# Mutations in a minibinder against a bacterial acyl carrier protein

The binder covered a mostly helical face of a bacterial acyl carrier protein, where exposed methionine, tryptophan and leucine side chains lay among acidic residues. The 75-residue minibinder met this surface with its first and third helices. All structures and effects on binding described here were computed, and none was measured in a laboratory.

Target sequence: MDIKERVIQLIIEHLELAPADVVPEAHFIDDLGISSMDLWELVLVMEDEFGLEVPDEDLEKIGTIQDAINFITAHAEEK

Starting binder sequence: SVRESRLRLLRLLIMLYDYYRANGGEDEEVLNAIRDLIAEVLNNPRLTIKQIKQRIIEIIRMIKEALREAARAAQ

The predicted pose of the binder on its target:
């Protein structure tokens, strides 16, 4: 399973969202309506899954699902 | 480093405590869970990053449930 598919799968599972809503251009807060708590939980889940860390300043730049995919893709490849 | 990672997770725990209180959180079981993990991170060097993350996830779920219950009670 590629990184994009795995990221989307984890988002659906942990945030209990409808799969049709979890599209790359969707904004976590503005479109999906998730809380800061949901975002913090998701970050920790992703860090564990992909073996990475998301510094606080980078987290502020992640607004859409595509932003998350890009971050994980870039940092998973740096290993 | 492991030390920097532990400090980042401690900062998150402090933010969760402040977030819960700012949203009217009064459940002492939740507040104690946060305080206890902070103390353990500071005092138990054998507590791993993976363990700390898992316990924070559990605390987040406790906070979400506690705030949902408070919202239902206010209706």
């Amino acid at each position: 399973m590629d990184i994009k598919e795995r990221v989307i799968q984890l988002i659906i599972e942990h945030l209990e969202l409808a799969p049709a809503d979890v599209v790359p251009e969707a904004h976590f807060i503005d479109d999906l309506g998730i809380s800061s708590m949901d975002l913090w939980e998701l970050v920790l889940v992703m860090e564990d899954e992909f073996g990475l860390e998301v510094p606080d300043e980078d987290l502020e730049k992640i607004g859409t699902i595509q932003d998350a995919i890009n971050f994980i893709t870039a940092h998973a490849e740096e290993k | 480093s492991v030390r920097e990672s532990r400090l980042r997770l401690l900062r998150l725990l402090i933010m969760l405590y402040d977030y819960y209180r700012a949203n009217g959180g009064e459940d002492e079981e939740v507040l104690n869970a946060i305080r206890d993990l902070i103390a353990e991170v500071l005092n138990n060097p054998r507590l791993t990053i993976k363990q700390i993350k898992q316990r924070i996830i559990e605390i987040i779920r406790m906070i979400k449930e506690a705030l949902r219950e408070a919202a239902r009670a206010a209706q």

Each candidate was made from the best design so far and compared with it. Mutations always refer to the binder.

## Candidate 1: L12I

Should L12I be made, the prediction ran, recognition of the target would improve. In helix 1, leucine had rested against the target's W40 and L44, whereas isoleucine kept only W40. Elsewhere, binder K53 gained a hydrogen bond to the backbone of target L52, and binder R61 gained one to target H14. The branched side chain may have let the helices settle differently. L12I was carried forward.

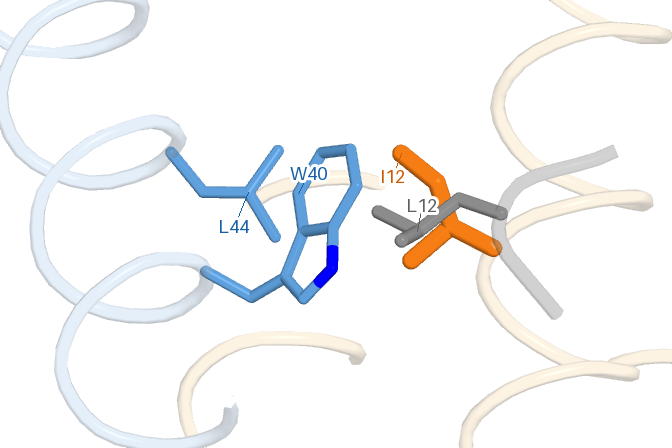
L12I beside target W40 and L44, with the old side chain gray, the new one orange and target residues blue. These views use one predicted model apiece and draw its polar contacts as dashes; the text follows the consensus of the predictions, so the two can differ.

## Candidate 2: R68M

With R68M on the binder, predicted affinity decreased. The helix 3 arginine had only grazed target E16, and methionine found no lasting contact. Binder R61 also lost its hydrogen bond to target H14. That loss, or the removal of positive charge near an acidic target, may explain the result. R68 stayed.

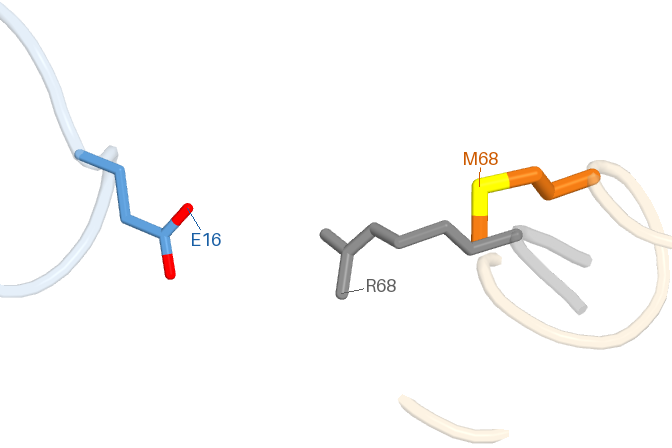
R68M near target E16.

## Candidate 3: R8F and K64F

The variant with R8F and K64F probably bound far worse, according to the model. In helix 1, R8 had formed salt bridges with target E47 and E53 and a hydrogen bond to the V54 backbone. In helix 3, K64 had lain against target M37 and paired with D38 and E41. Phenylalanine can supply none of those polar bonds, and the variant could not be placed reliably on the target. The blame could not be divided, and both mutations were dropped.

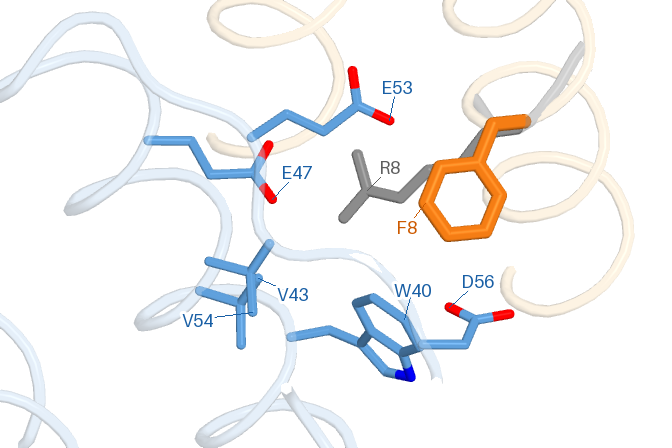
R8F, overlaid on the earlier design's pose, with target W40, E47, E53 and V54 among the residues drawn.

## Candidate 4: A22G and K50H

Together, A22G and K50H raised predicted affinity. Position 22, in helix 1, made no lasting target contact with either residue. In helix 3, lysine's salt bridge to target D48 became a hydrogen bond from histidine. These contacts did not clearly explain the gain, and neither mutation was tested alone. Both were carried forward.

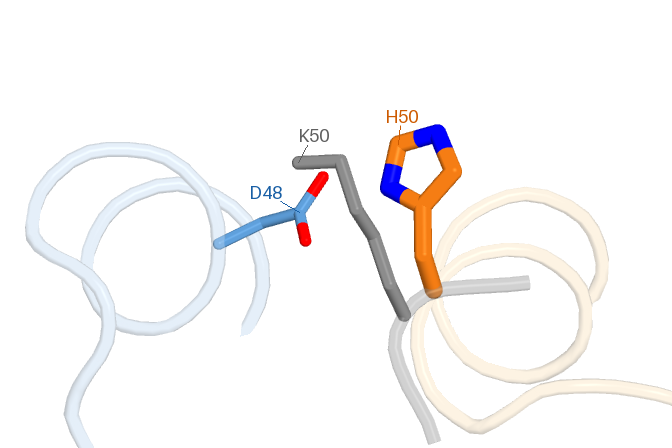
K50H beside target D48.

## Candidate 5: R61Q

In the modelled complex, R61Q was a strongly affinity-reducing change. The helix 3 arginine had hydrogen-bonded to target H14 and both packed against E41 and formed a salt bridge with it. Shorter, neutral glutamine kept only a hydrogen bond to E41. Reach and charge appeared to matter in this version of the binder, and R61 was retained.

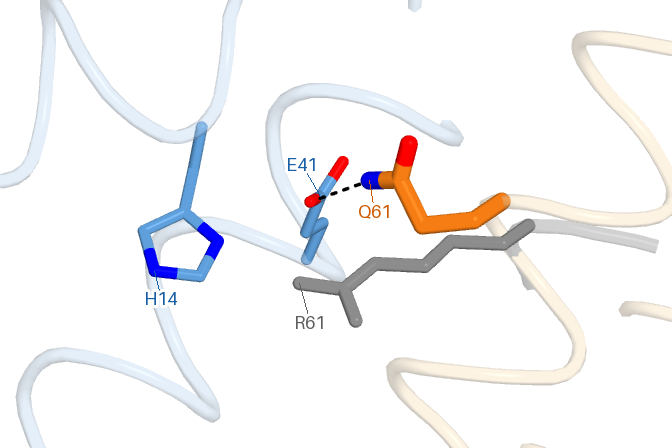
R61Q with target H14 and E41.

## Candidate 6: K53Y

With K53Y, recognition of the target was expected to improve. The helix 3 lysine had lain along target E47 in a salt bridge. Tyrosine hydrogen-bonded to E47 and spread against L44, E47 and D48, so its broader surface plausibly outweighed the lost charge. Binder I12 also regained target L44, while binder R61 stopped packing against E41 but kept its salt bridge. K53Y was carried forward.

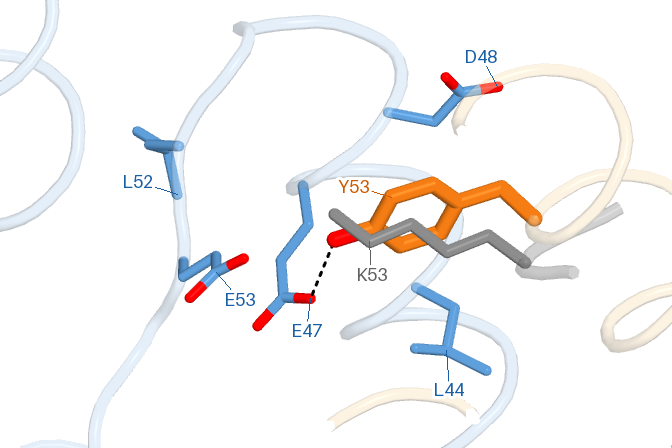
K53Y among target L44, E47, D48, L52 and E53.

## Candidate 7: L16I

L16I left computed affinity about level with the best design so far. Both residues reached from helix 1 to target M37, suggesting that either aliphatic shape suited the methionine. L16 stayed.

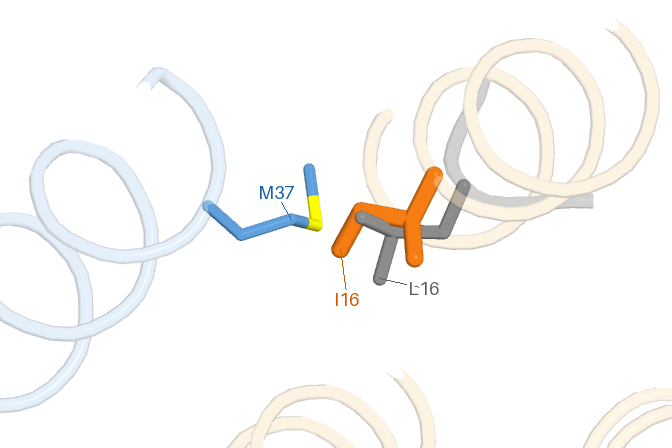
L16I beside target M37.

## Candidate 8: I38Q and R61Q

The variant with I38Q and R61Q was predicted to bind about equally well. Position 38, in helix 2, had no persistent target contact before or after. Q61 again replaced the bond to target H14 and the E41 salt bridge with a hydrogen bond to E41, and binder R8 lost its bond to the target's V54 backbone.

The contrast with candidate 5 was not explained by these contacts. Y53, now present, may have made R61 less necessary, or I38Q may have compensated. Neither mutation was kept.

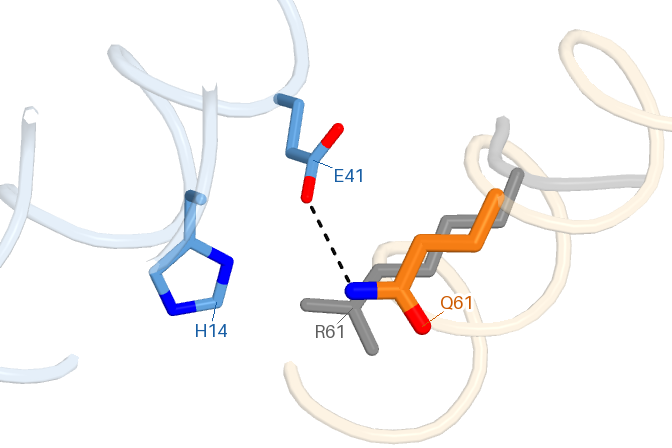
R61Q with target H14 and E41.

## Candidate 9: S5P and L16R

Combining S5P and L16R in helix 1 lowered predicted affinity. Serine had hydrogen-bonded to target E53, which proline merely brushed. Position 16 moved from target M37 to W40. Binder Y19 gained W40 and R61 packed against E41 again, but I12 and M15 lost W40, and I60 lost M37. The hydrophobic center seemed disturbed, although this pair alone could not show which mutation was responsible. Both were dropped.

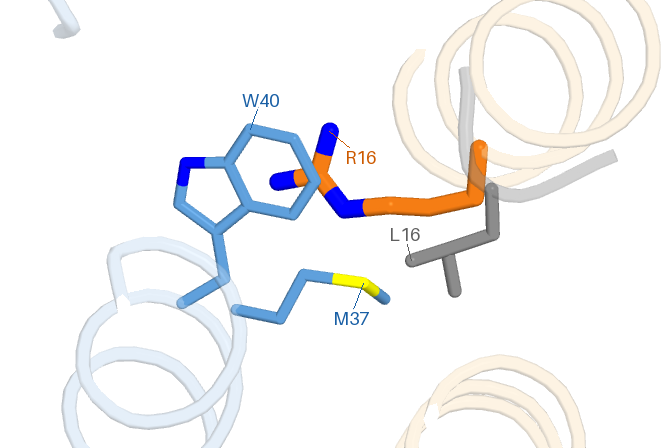
L16R with target M37 and W40.

## Candidate 10: R8I

For R8I, the model expected a large loss of affinity. Arginine had paired with target E47, lain against E53 and hydrogen-bonded to the V54 backbone. With isoleucine there was no trustworthy binding pose. A short nonpolar side chain presumably could not satisfy this acidic edge, and R8 was retained.

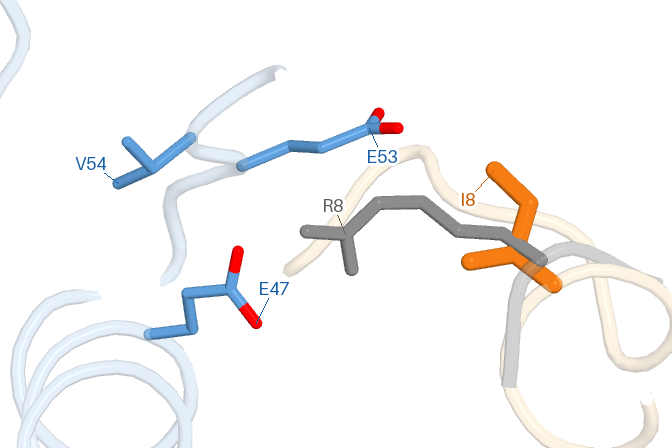
R8I with target E47, E53 and V54.

## Candidate 11: I57F

With I57F, recognition of the target was predicted to deteriorate. Phenylalanine in helix 3 still met target L44 and V45, as isoleucine had. However, binder I56 lost L44, M15 lost W40, and L16 shifted from M37 to W40. The larger ring may have pushed neighboring contacts out of register. I57 stayed.

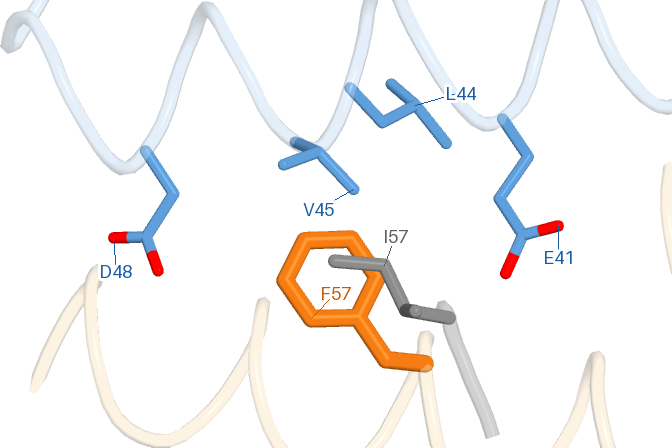
I57F among target E41, L44, V45 and D48.

## Candidate 12: Y19L

Y19L roughly matched the best design so far in computed affinity. Leucine preserved the helix 1 contact with target M37 but lacked tyrosine's hydrogen bond to S36, which therefore seemed to contribute little. The mutation was not adopted.

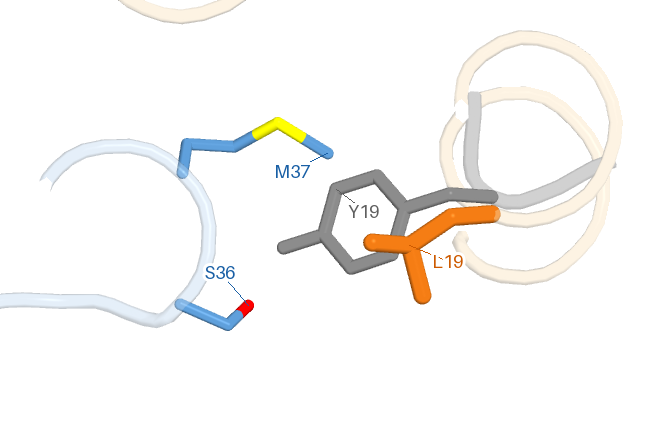
Y19L with target S36 and M37.

## Candidate 13: L16R

The L16R variant probably bound worse, by the model's estimate. Arginine again left target M37 for W40. Binder Y19 gained W40 and R61 packed against E41, while M15 lost W40 and I12 lost both W40 and L44. L16R thus sufficed for a setback without S5P, perhaps because its long, charged side chain displaced nonpolar neighbors. It was discarded.

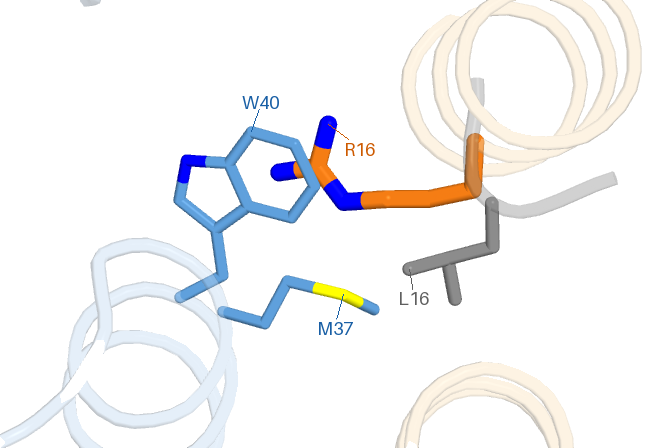
L16R with target M37 and W40.

## Candidate 14: Q54K

Q54K kept predicted affinity essentially unchanged. Glutamine and lysine at this helix 3 position both made only glancing contact with target D48. The added charge formed no salt bridge, which may be why it brought no benefit. Q54 stayed.

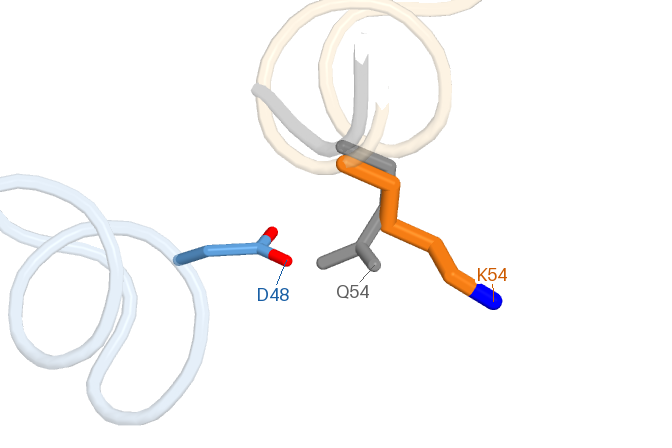
Q54K near target D48.

## Candidate 15: R8K

In the computed complex, R8K was an affinity-reducing change. Lysine kept the salt bridge to target E47 but lost arginine's contact with E53 and its bond to the V54 backbone. Binder R61 regained packing against E41. Since isoleucine had fared far worse, positive charge appeared to do part of the work, with arginine's broad guanidinium group adding more. R8 was kept.

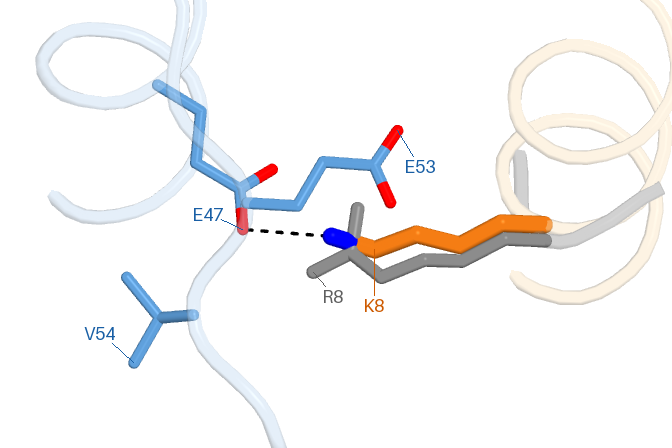
R8K with target E47, E53 and V54.

## Candidate 16: Y53E and I63V

Making Y53E and I63V in helix 3 was expected to weaken recognition greatly. Y53 had covered target L44, E47 and D48, and I63 had touched M37. The model found no dependable arrangement for the variant. Glutamate would face like charges, and valine would offer M37 less surface, but their effects were not separated. Both were dropped.

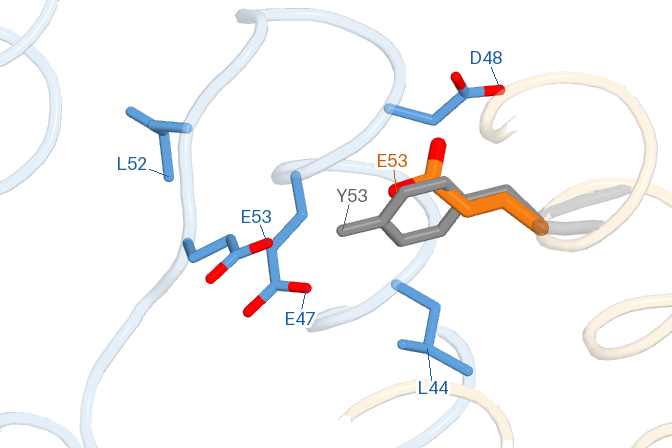
Y53E, overlaid on the earlier design's pose, with target L44, E47, D48, L52 and E53.

## Candidate 17: I57L

With I57L, computed affinity fell below that of the best design so far. Leucine kept target V45 but exchanged L44 for E41. Together with I57F, this suggested that isoleucine's shape mattered beyond hydrophobicity alone. The mutation was not kept.

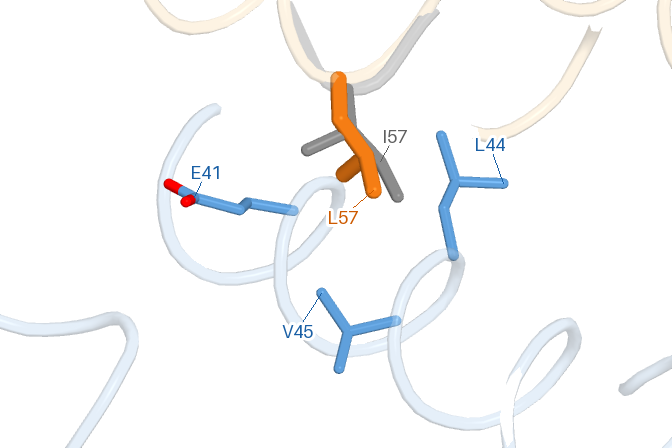
I57L with target E41, L44 and V45.

## The final design

The best design overall was candidate 6, carrying L12I, A22G, K50H and K53Y. It was predicted to bind far better than the starting binder, with a confidently modelled interface.

Final binder sequence: SVRESRLRLLRILIMLYDYYRGNGGEDEEVLNAIRDLIAEVLNNPRLTIHQIYQRIIEIIRMIKEALREAARAAQ

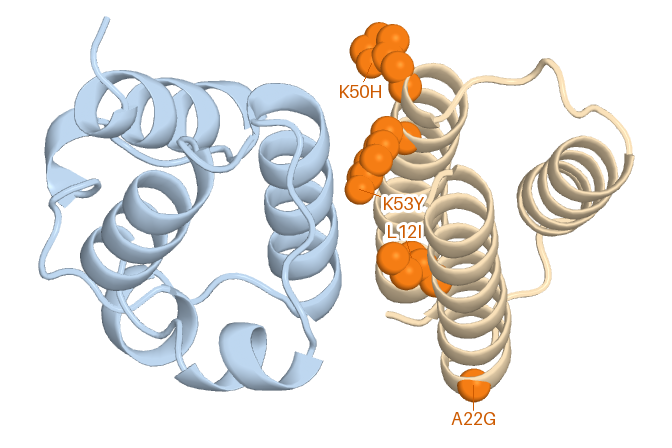
The final complex, with the target pale blue, the binder pale orange and side chains that differ from the start as orange spheres.

## What the predictions favored for this target

The predictions favored a nonpolar center over target M37, W40, L44 and V45, supplied by binder I12, M15, L16, Y19, I56, I57, I60 and I63. Isoleucine was preferred at 12 and 57, while position 16 tolerated isoleucine and position 19 tolerated leucine.

Around that center, they favored side chains able to bond with the acidic rim. Arginine at binder position 8 served target E47, E53 and the V54 backbone, and tyrosine at 53 combined packing with a hydrogen bond to E47. Binder H50 met target D48, and K64 paired with D38 and E41, though neither was tested alone. Keeping R61 for target H14 and E41 looked safer than replacing it, despite mixed evidence, and peripheral R68 was preferred to methionine.

The changes to avoid were nonpolar residues or lysine at 8, arginine at 16, phenylalanine or leucine at 57 and, less certainly, an acidic residue at 53.